# Designing a minibinder for a group 1 truncated hemoglobin

The target is a group 1 truncated hemoglobin from Pseudomonadota: MMATTIFERAGGFSAVRKIVADFYDRLLDDVTLQKYFANIDMARLIDHQTQFVSSMMGGPGEVSNDSLRKAHERLNINKADFIKLAGILRDTLEDHGLPDEAVQHIYDAVMARETFIVSKK

Starting binder: SEKEEEIKKTIDEYFKELGEFFRRVEESGEETEETYKEFSEMEKYYKDWFEKNGVNFYSVPLYLRR

In silico complex, binder last:
Amino acid sequence: MMATTIFERAGGFSAVRKIVADFYDRLLDDVTLQKYFANIDMARLIDHQTQFVSSMMGGPGEVSNDSLRKAHERLNINKADFIKLAGILRDTLEDHGLPDEAVQHIYDAVMARETFIVSKK
Amino acid sequence: SEKEEEIKKTIDEYFKELGEFFRRVEESGEETEETYKEFSEMEKYYKDWFEKNGVNFYSVPLYLRR
Repeated sequence: MMATTIFERAGGFSAVRKIVADFYDRLLDDVTLQKYFANIDMARLIDHQTQFVSSMMGGPGEVSNDSLRKAHERLNINKADFIKLAGILRDTLEDHGLPDEAVQHIYDAVMARETFIVSKK
Repeated sequence: SEKEEEIKKTIDEYFKELGEFFRRVEESGEETEETYKEFSEMEKYYKDWFEKNGVNFYSVPLYLRR
């Protein structure tokens, strides 16, 4: 049986936006991670990140690894913080009822991009 | 500079259009193939514009800092 995308199974943009909003709420409550998101228009950030996460879930849009590589210099997130962030995303996806295999797929996709996101100086 | 102001204006327009898109999705309660086509066309337009103007699309949120 052919499976639908994770995006479709989650409930499309509406559902993904709720997940992304919850994820960022959790990041802002985390004492070690909140510094990465200080003084940002969170509604606009959530909207922008919803399209990125949707694409990772098989939804509309394209993700360019070259563009991610060019952007990571500005992010300045260390490995330990990135791993914690990815764990919070996993927990958020689980709490929103995504099946274990979908959660693992998204987690693996995020962890595979560590090299493009984690800054080393 | 004039270029920096043009970039900031376009970033504001992008976020307004994106926010309006998600608001319409929430209000309609329905996502169809036309919904996804509209999104993809908007995304392509802004991605192309930002790349042409030296702005990395995935760094755009950094412009949201105050």

Every structure and binding outcome here is a computed prediction, not a measurement.

## Round 1

Q: After the binder substitutions E43H+N56D+Y58M, is attachment predicted to improve?

A: No, it is about as before. Binder H43 gains a hydrogen bond to target Q51 and D56 reaches target K70, but M58 gives up tyrosine's hydrogen bonds to the target backbone. These may cancel. The starting binder remains the template, the best design so far, which only an improvement replaces.

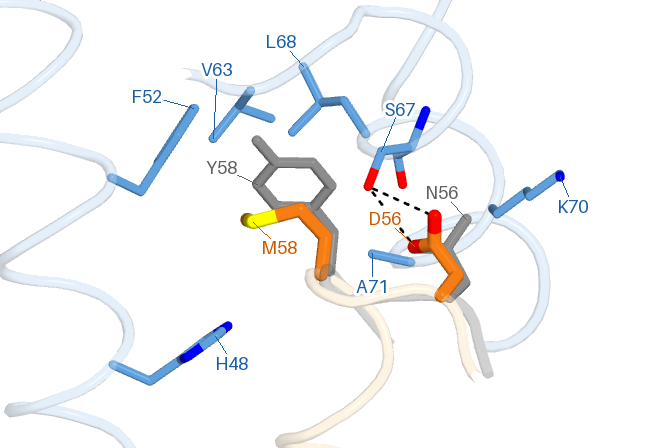
Y58M and N56D near target F52, S67 and K70, with old side chains gray, new ones orange and target residues blue. Only one of the repeated predictions is pictured each time, with dashes for its possible hydrogen bonds; the description keeps to bonds found in a majority of the models.

## Round 2

Q: Will I11A+E43R+Y58M strengthen modelled engagement?

A: Yes, it is stronger, and this becomes the template. Where binder E43 made little contact, R43 hydrogen-bonds to target Q51 and the backbone of target E62. Binder M58 lies against target F52, V63, L68 and A71, while A11 has no steady contact. Arginine's reach plausibly helps, though its contribution is not isolated.

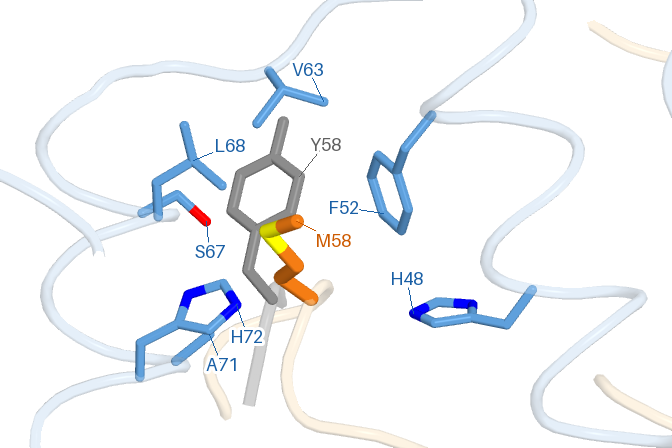
Y58M among target F52, V63, L68 and A71.

## Round 3

Q: Is E31W+L64Y expected to enhance or reduce affinity?

A: It is expected to reduce it. Binder E31 hydrogen-bonds to the backbone of target F13 and S14, at a helix start, where a carboxylate is generally welcome. Tryptophan trades those bonds for nonpolar packing, apparently a poor exchange. Binder position 64 only grazes the target either way.

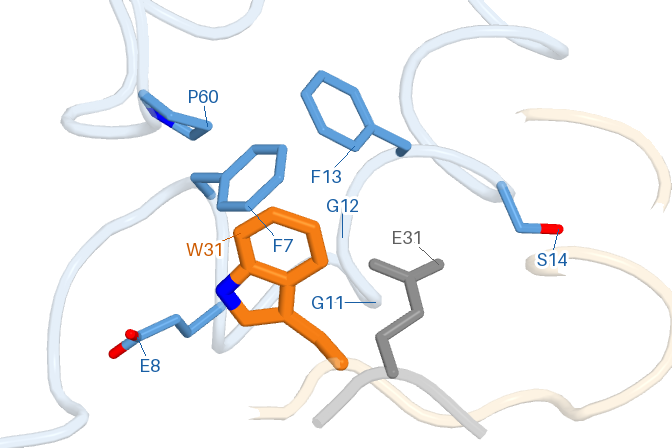
E31W beside target F7, F13, S14 and P60.

## Round 4

Q: Does the modelled binder attach better after L18F+M58Q+R66T?

A: No, it attaches less well. Binder Q58 leaves methionine's hydrophobic patch for target S67 and loses a backbone hydrogen bond to target H48. Binder residue 18 shifts from target D47 to Q51, and T66 gains bonds to target N39, which apparently cannot compensate.

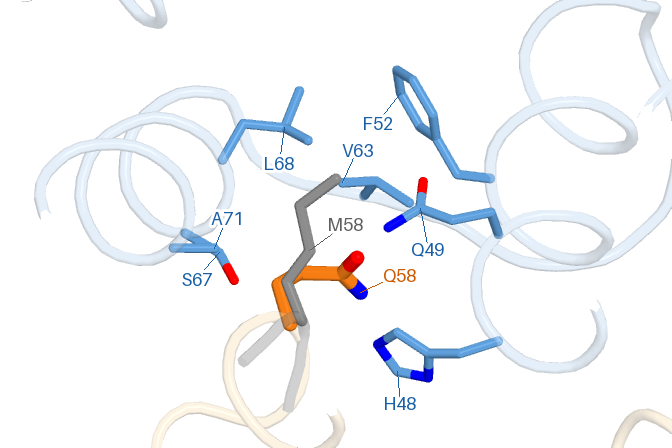
M58Q near target H48, F52 and S67.

## Round 5

Q: Will D12E+R65K let the binder engage more strongly in the prediction?

A: No, about as strongly. Binder E12 loses aspartate's salt bridge to target R44, while K65 rests on target I40 as arginine did. The bridge seems dispensable here.

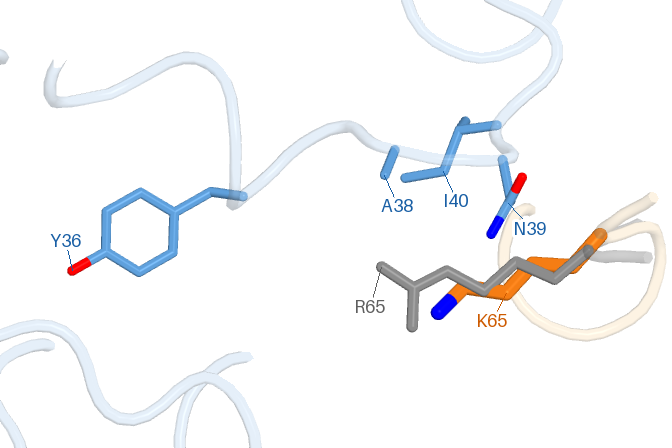
R65K beside target N39 and I40.

## Round 6

Q: Should we expect Y36K+L62G+R65E to raise or lower affinity?

A: Lower affinity is expected. Binder K36 gains a salt bridge to target E8 but loses the ring's contact with target F13, and binder G62 keeps little of leucine's contact with target I40. Lost nonpolar packing may outweigh the new charge pair.

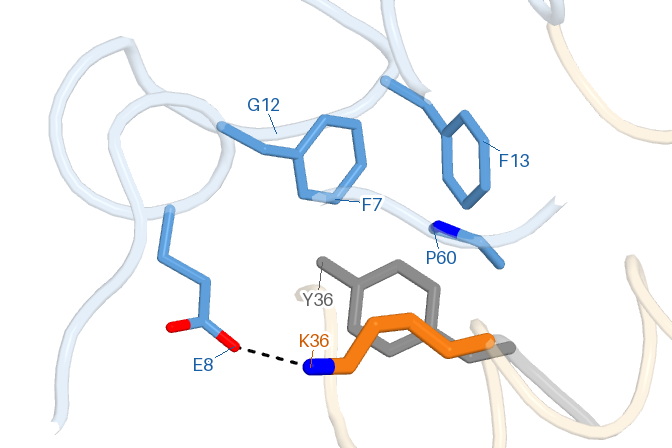
Y36K near target F7, E8, F13 and P60.

## Round 7

Q: Could you say whether N56S+S59M improves predicted attachment?

A: It stays much the same. Binder S56 touches target S67 without asparagine's hydrogen bonds, while the longer M59 reaches target L75. Added packing may offset the lost bonds.

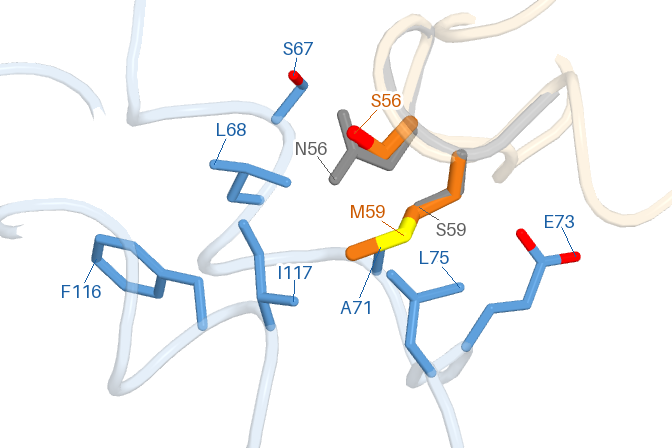
N56S and S59M near target S67, A71 and L75, with the old binder laid onto the new pose.

## Round 8

Q: Will F22Y+M58S give stronger computed engagement?

A: No, it is about as strong. Binder Y22 keeps the ring's contacts and adds a hydrogen bond to the backbone of target D47. Binder S58 exchanges the hydrophobic patch for a bond to target S67, so leaving that patch is not always costly.

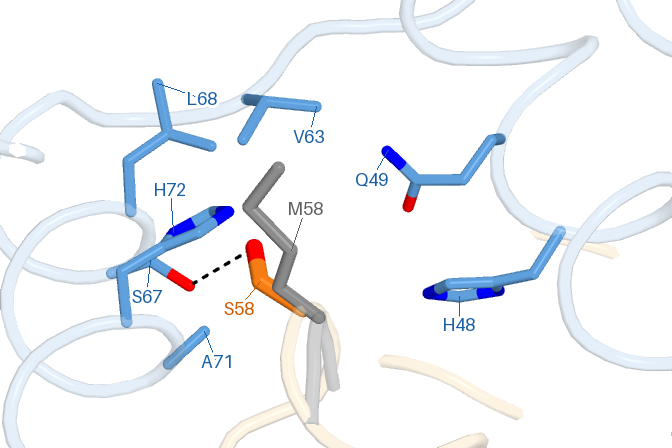
M58S near target V63, S67 and L68.

## Round 9

Q: Is G19K+F57D predicted to be affinity-enhancing or affinity-reducing?

A: It is predicted to be reducing. Binder D57 keeps its backbone bond to target H48 but loses the ring's packing against target H48 and Q51. Binder Y14 and R43 also lose hydrogen bonds, suggesting that the ring supports its neighbours. Binder K19, like glycine, scarcely meets target D47.

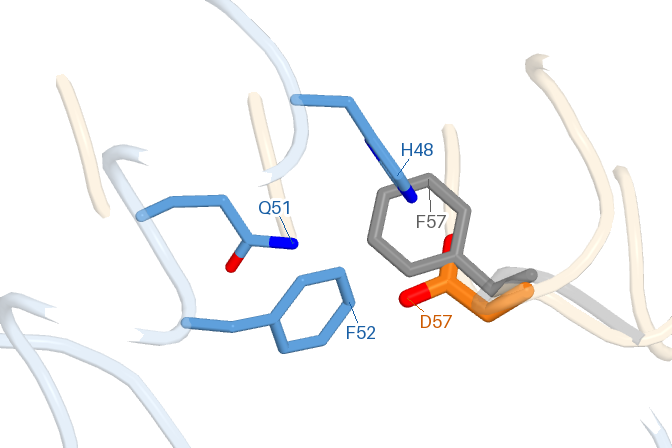
F57D beside target H48, Q51 and F52.

## Round 10

Q: After G19S+F22L+E30K, is the binder predicted to attach better?

A: Yes, it attaches better in the model and becomes the template. Binder L22 still meets target F13, R17 and D47, but no longer T50. Binder S19 only brushes target D47, and K30 has no lasting contact. These contacts do not explain the gain.

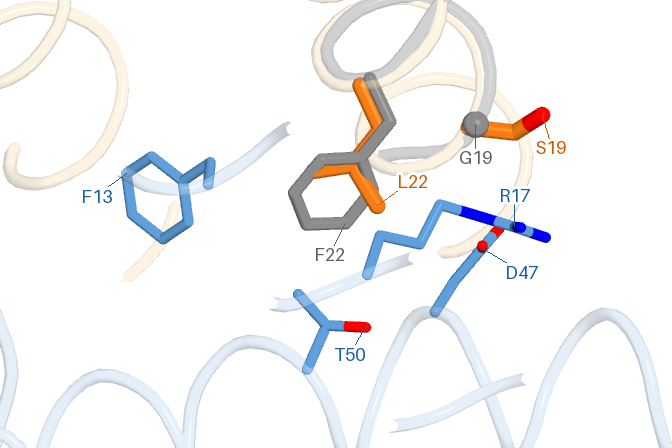
F22L and G19S near target F13, R17, D47 and T50.

## Round 11

Q: Will L22F+M58Y+P61F make the modelled binder engage more strongly?

A: No, less strongly. Binder F22 regains target T50, Y58 regains its bonds to the target backbone, and F61 covers target L45 and H48 as proline did. Neighbouring binder L62, however, loses target I40 and L75, perhaps because replacing proline shifts the binder's third helix.

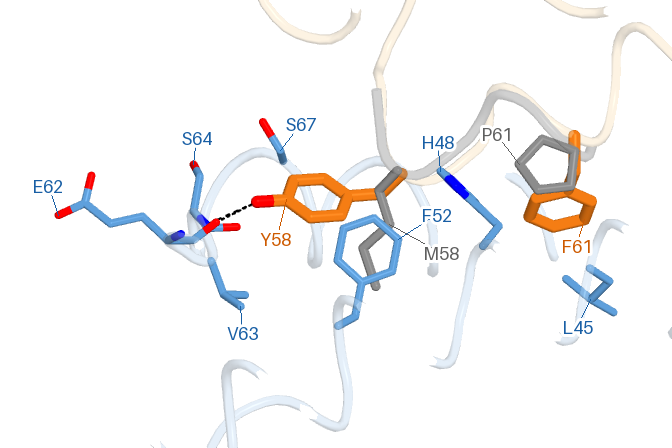
M58Y and P61F near target L45, H48, F52 and V63.

## Round 12

Q: Is S19T+Y36E+P61N expected to increase or decrease affinity?

A: A large decrease is expected. Binder E36 loses tyrosine's packing against target F7 and F13 and brings a like charge near target E8. Binder N61 retains little of proline's contact with target L45 and H48. Both plausibly outweigh binder T19's new hydrogen bond to target D47.

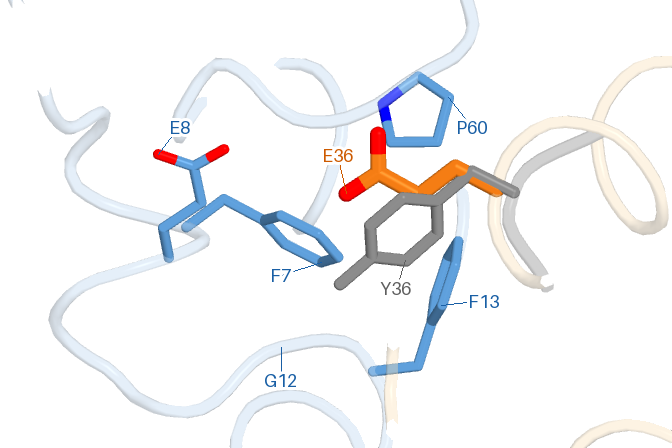
Y36E near target F7, E8 and F13.

## Round 13

Q: Does predicted attachment improve after D12L+V60A?

A: No, it worsens. Binder L12 cannot form a salt bridge with target R44, and A60, like valine, only skims target H48. Losing that bridge is tolerated in round 5, so it is an incomplete explanation.

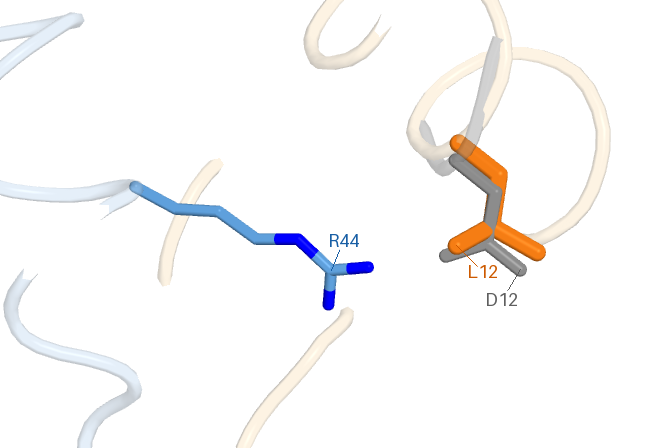
D12L opposite target R44.

## Round 14

Q: Will D12E+N56D strengthen computed engagement?

A: No, it is weaker. Binder E12 again loses the bridge to target R44, while D56 gives up a bond to the backbone of target S67 and touches target K70. Each substitution appears in an earlier neutral round, and the contacts leave the difference unexplained.

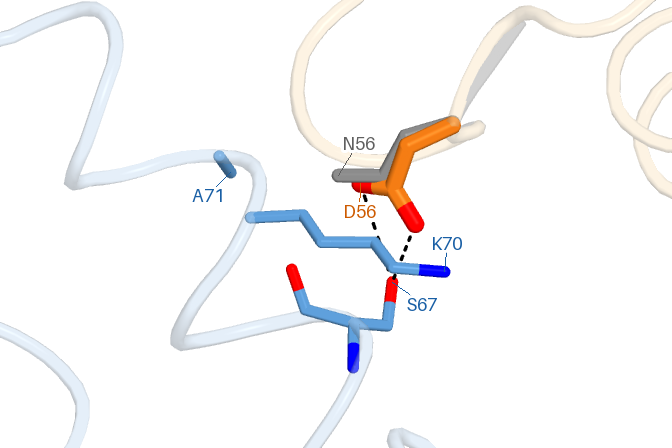
N56D beside target S67, K70 and A71.

## Round 15

Q: Is D12E+L22N+R43E expected to enhance affinity or reduce it?

A: It is expected to reduce it sharply. Binder E43 loses arginine's hydrogen bonds and its salt bridge to target E62, which it may now repel. Binder N22 bonds to target D47 but leaves target F13, and E12 loses its bridge, so the blame may be shared.

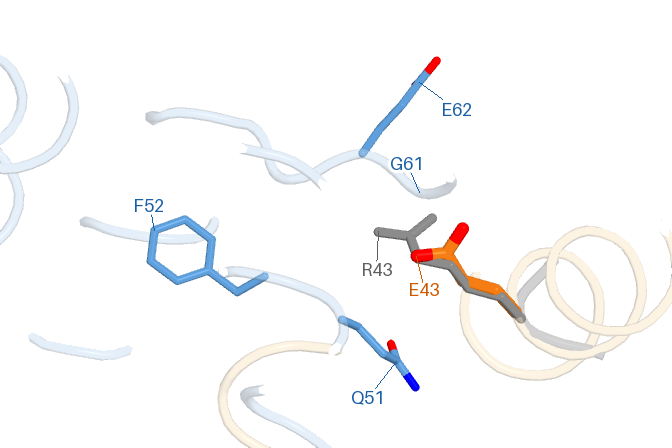
R43E near target Q51, G61 and E62.

## Round 16

Q: With F15W+R43F+N56Y, does the modelled binder attach better?

A: No, far less well. All three aromatic side chains contact the target, but binder positions 43 and 56 lose their polar bonds. Binder W15 stays on target R44 and H48, while adjacent Y14 loses its bonds to target H48 and Q51. Bulk seems a poor replacement for this network.

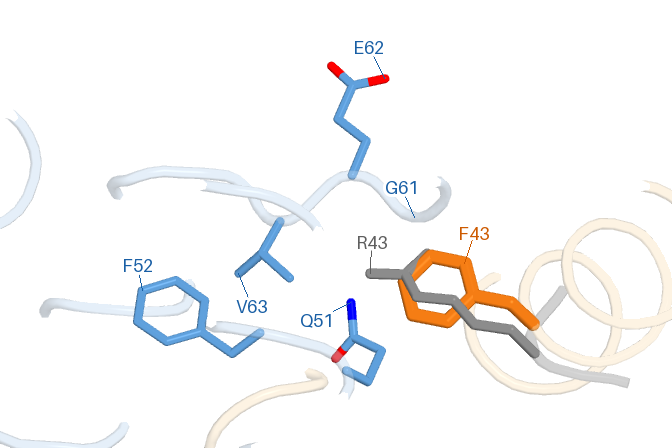
R43F near target Q51, F52 and E62.

## Round 17

Q: Will Y14R+F57V+L62P bring stronger predicted engagement?

A: No, it is far weaker, and the binder cannot be placed reliably. In the template, binder Y14 and F57 both meet target H48 and Q51, and L62 meets target I40 and L75. Removing both rings and putting proline into a helix may undo that arrangement.

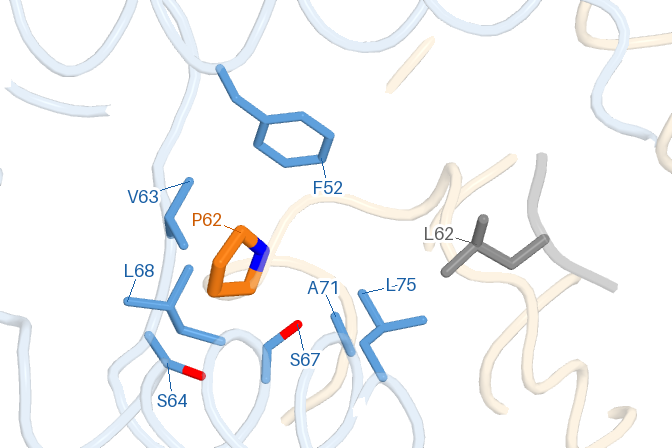
L62P with target A71 and L75, the variant laid onto the template's pose.

## Round 18

Q: Is F39H+S40M expected to raise or lower affinity?

A: It is expected to raise it, making this the template. Binder H39 keeps target F13 and Q51 but releases target P60, while M40 covers target P60 and G61, where serine hardly reached. Binder R43 trades its bond to target Q51 for one to target S55. Better coverage of the target loop may explain the gain.

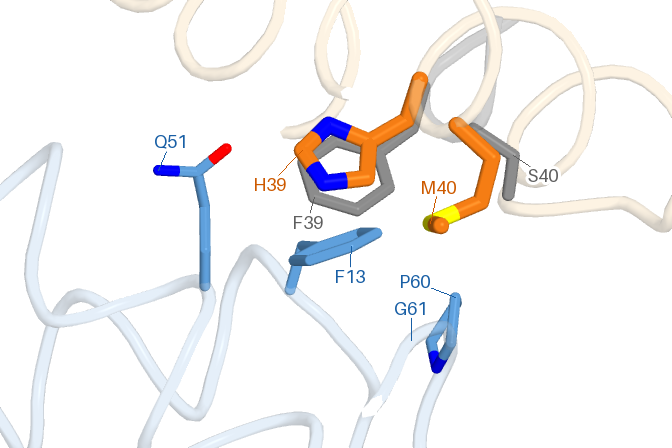
F39H and S40M near target F13, Q51, P60 and G61.

## What the target wants

The best design carries I11A+G19S+F22L+E30K+F39H+S40M+E43R+Y58M and is predicted to bind far better than the start, with a confidently modelled interface.

Final binder: SEKEEEIKKTADEYFKELSEFLRRVEESGKETEETYKEHMEMRKYYKDWFEKNGVNFMSVPLYLRR

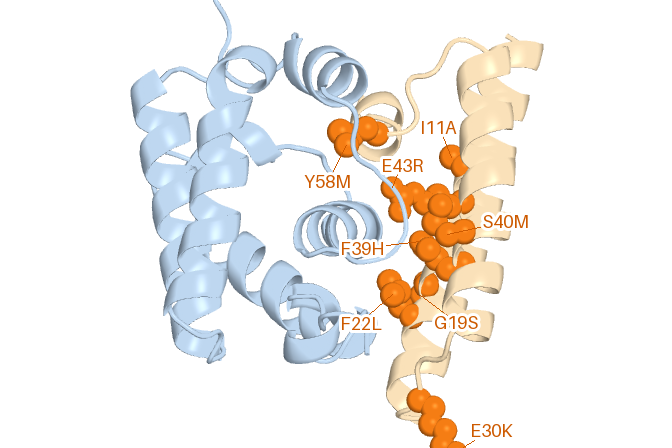
The final complex, with the target pale blue, the binder pale orange and side chains that differ from the start as orange spheres.

Because substitutions always come in groups here, each positional preference is an inference. The predictions favor aromatic binder Y14, F15 and F57 and compact P61 around target H48. They also favor nonpolar coverage: binder L22 and Y36 on target F13, M40 on target P60, and L62 on target I40 and L75. Methionine suits binder position 58, although serine can be tolerated.

For polar contacts, they favor binder E31 at the target helix start and a long, positive hydrogen-bond donor at binder position 43, near target E62. They argue against acids at binder positions 36, 43 and 57, against stripping the packing from positions 61 and 62, and against trading the hydrogen bonds of positions 31 and 43 for bulky rings.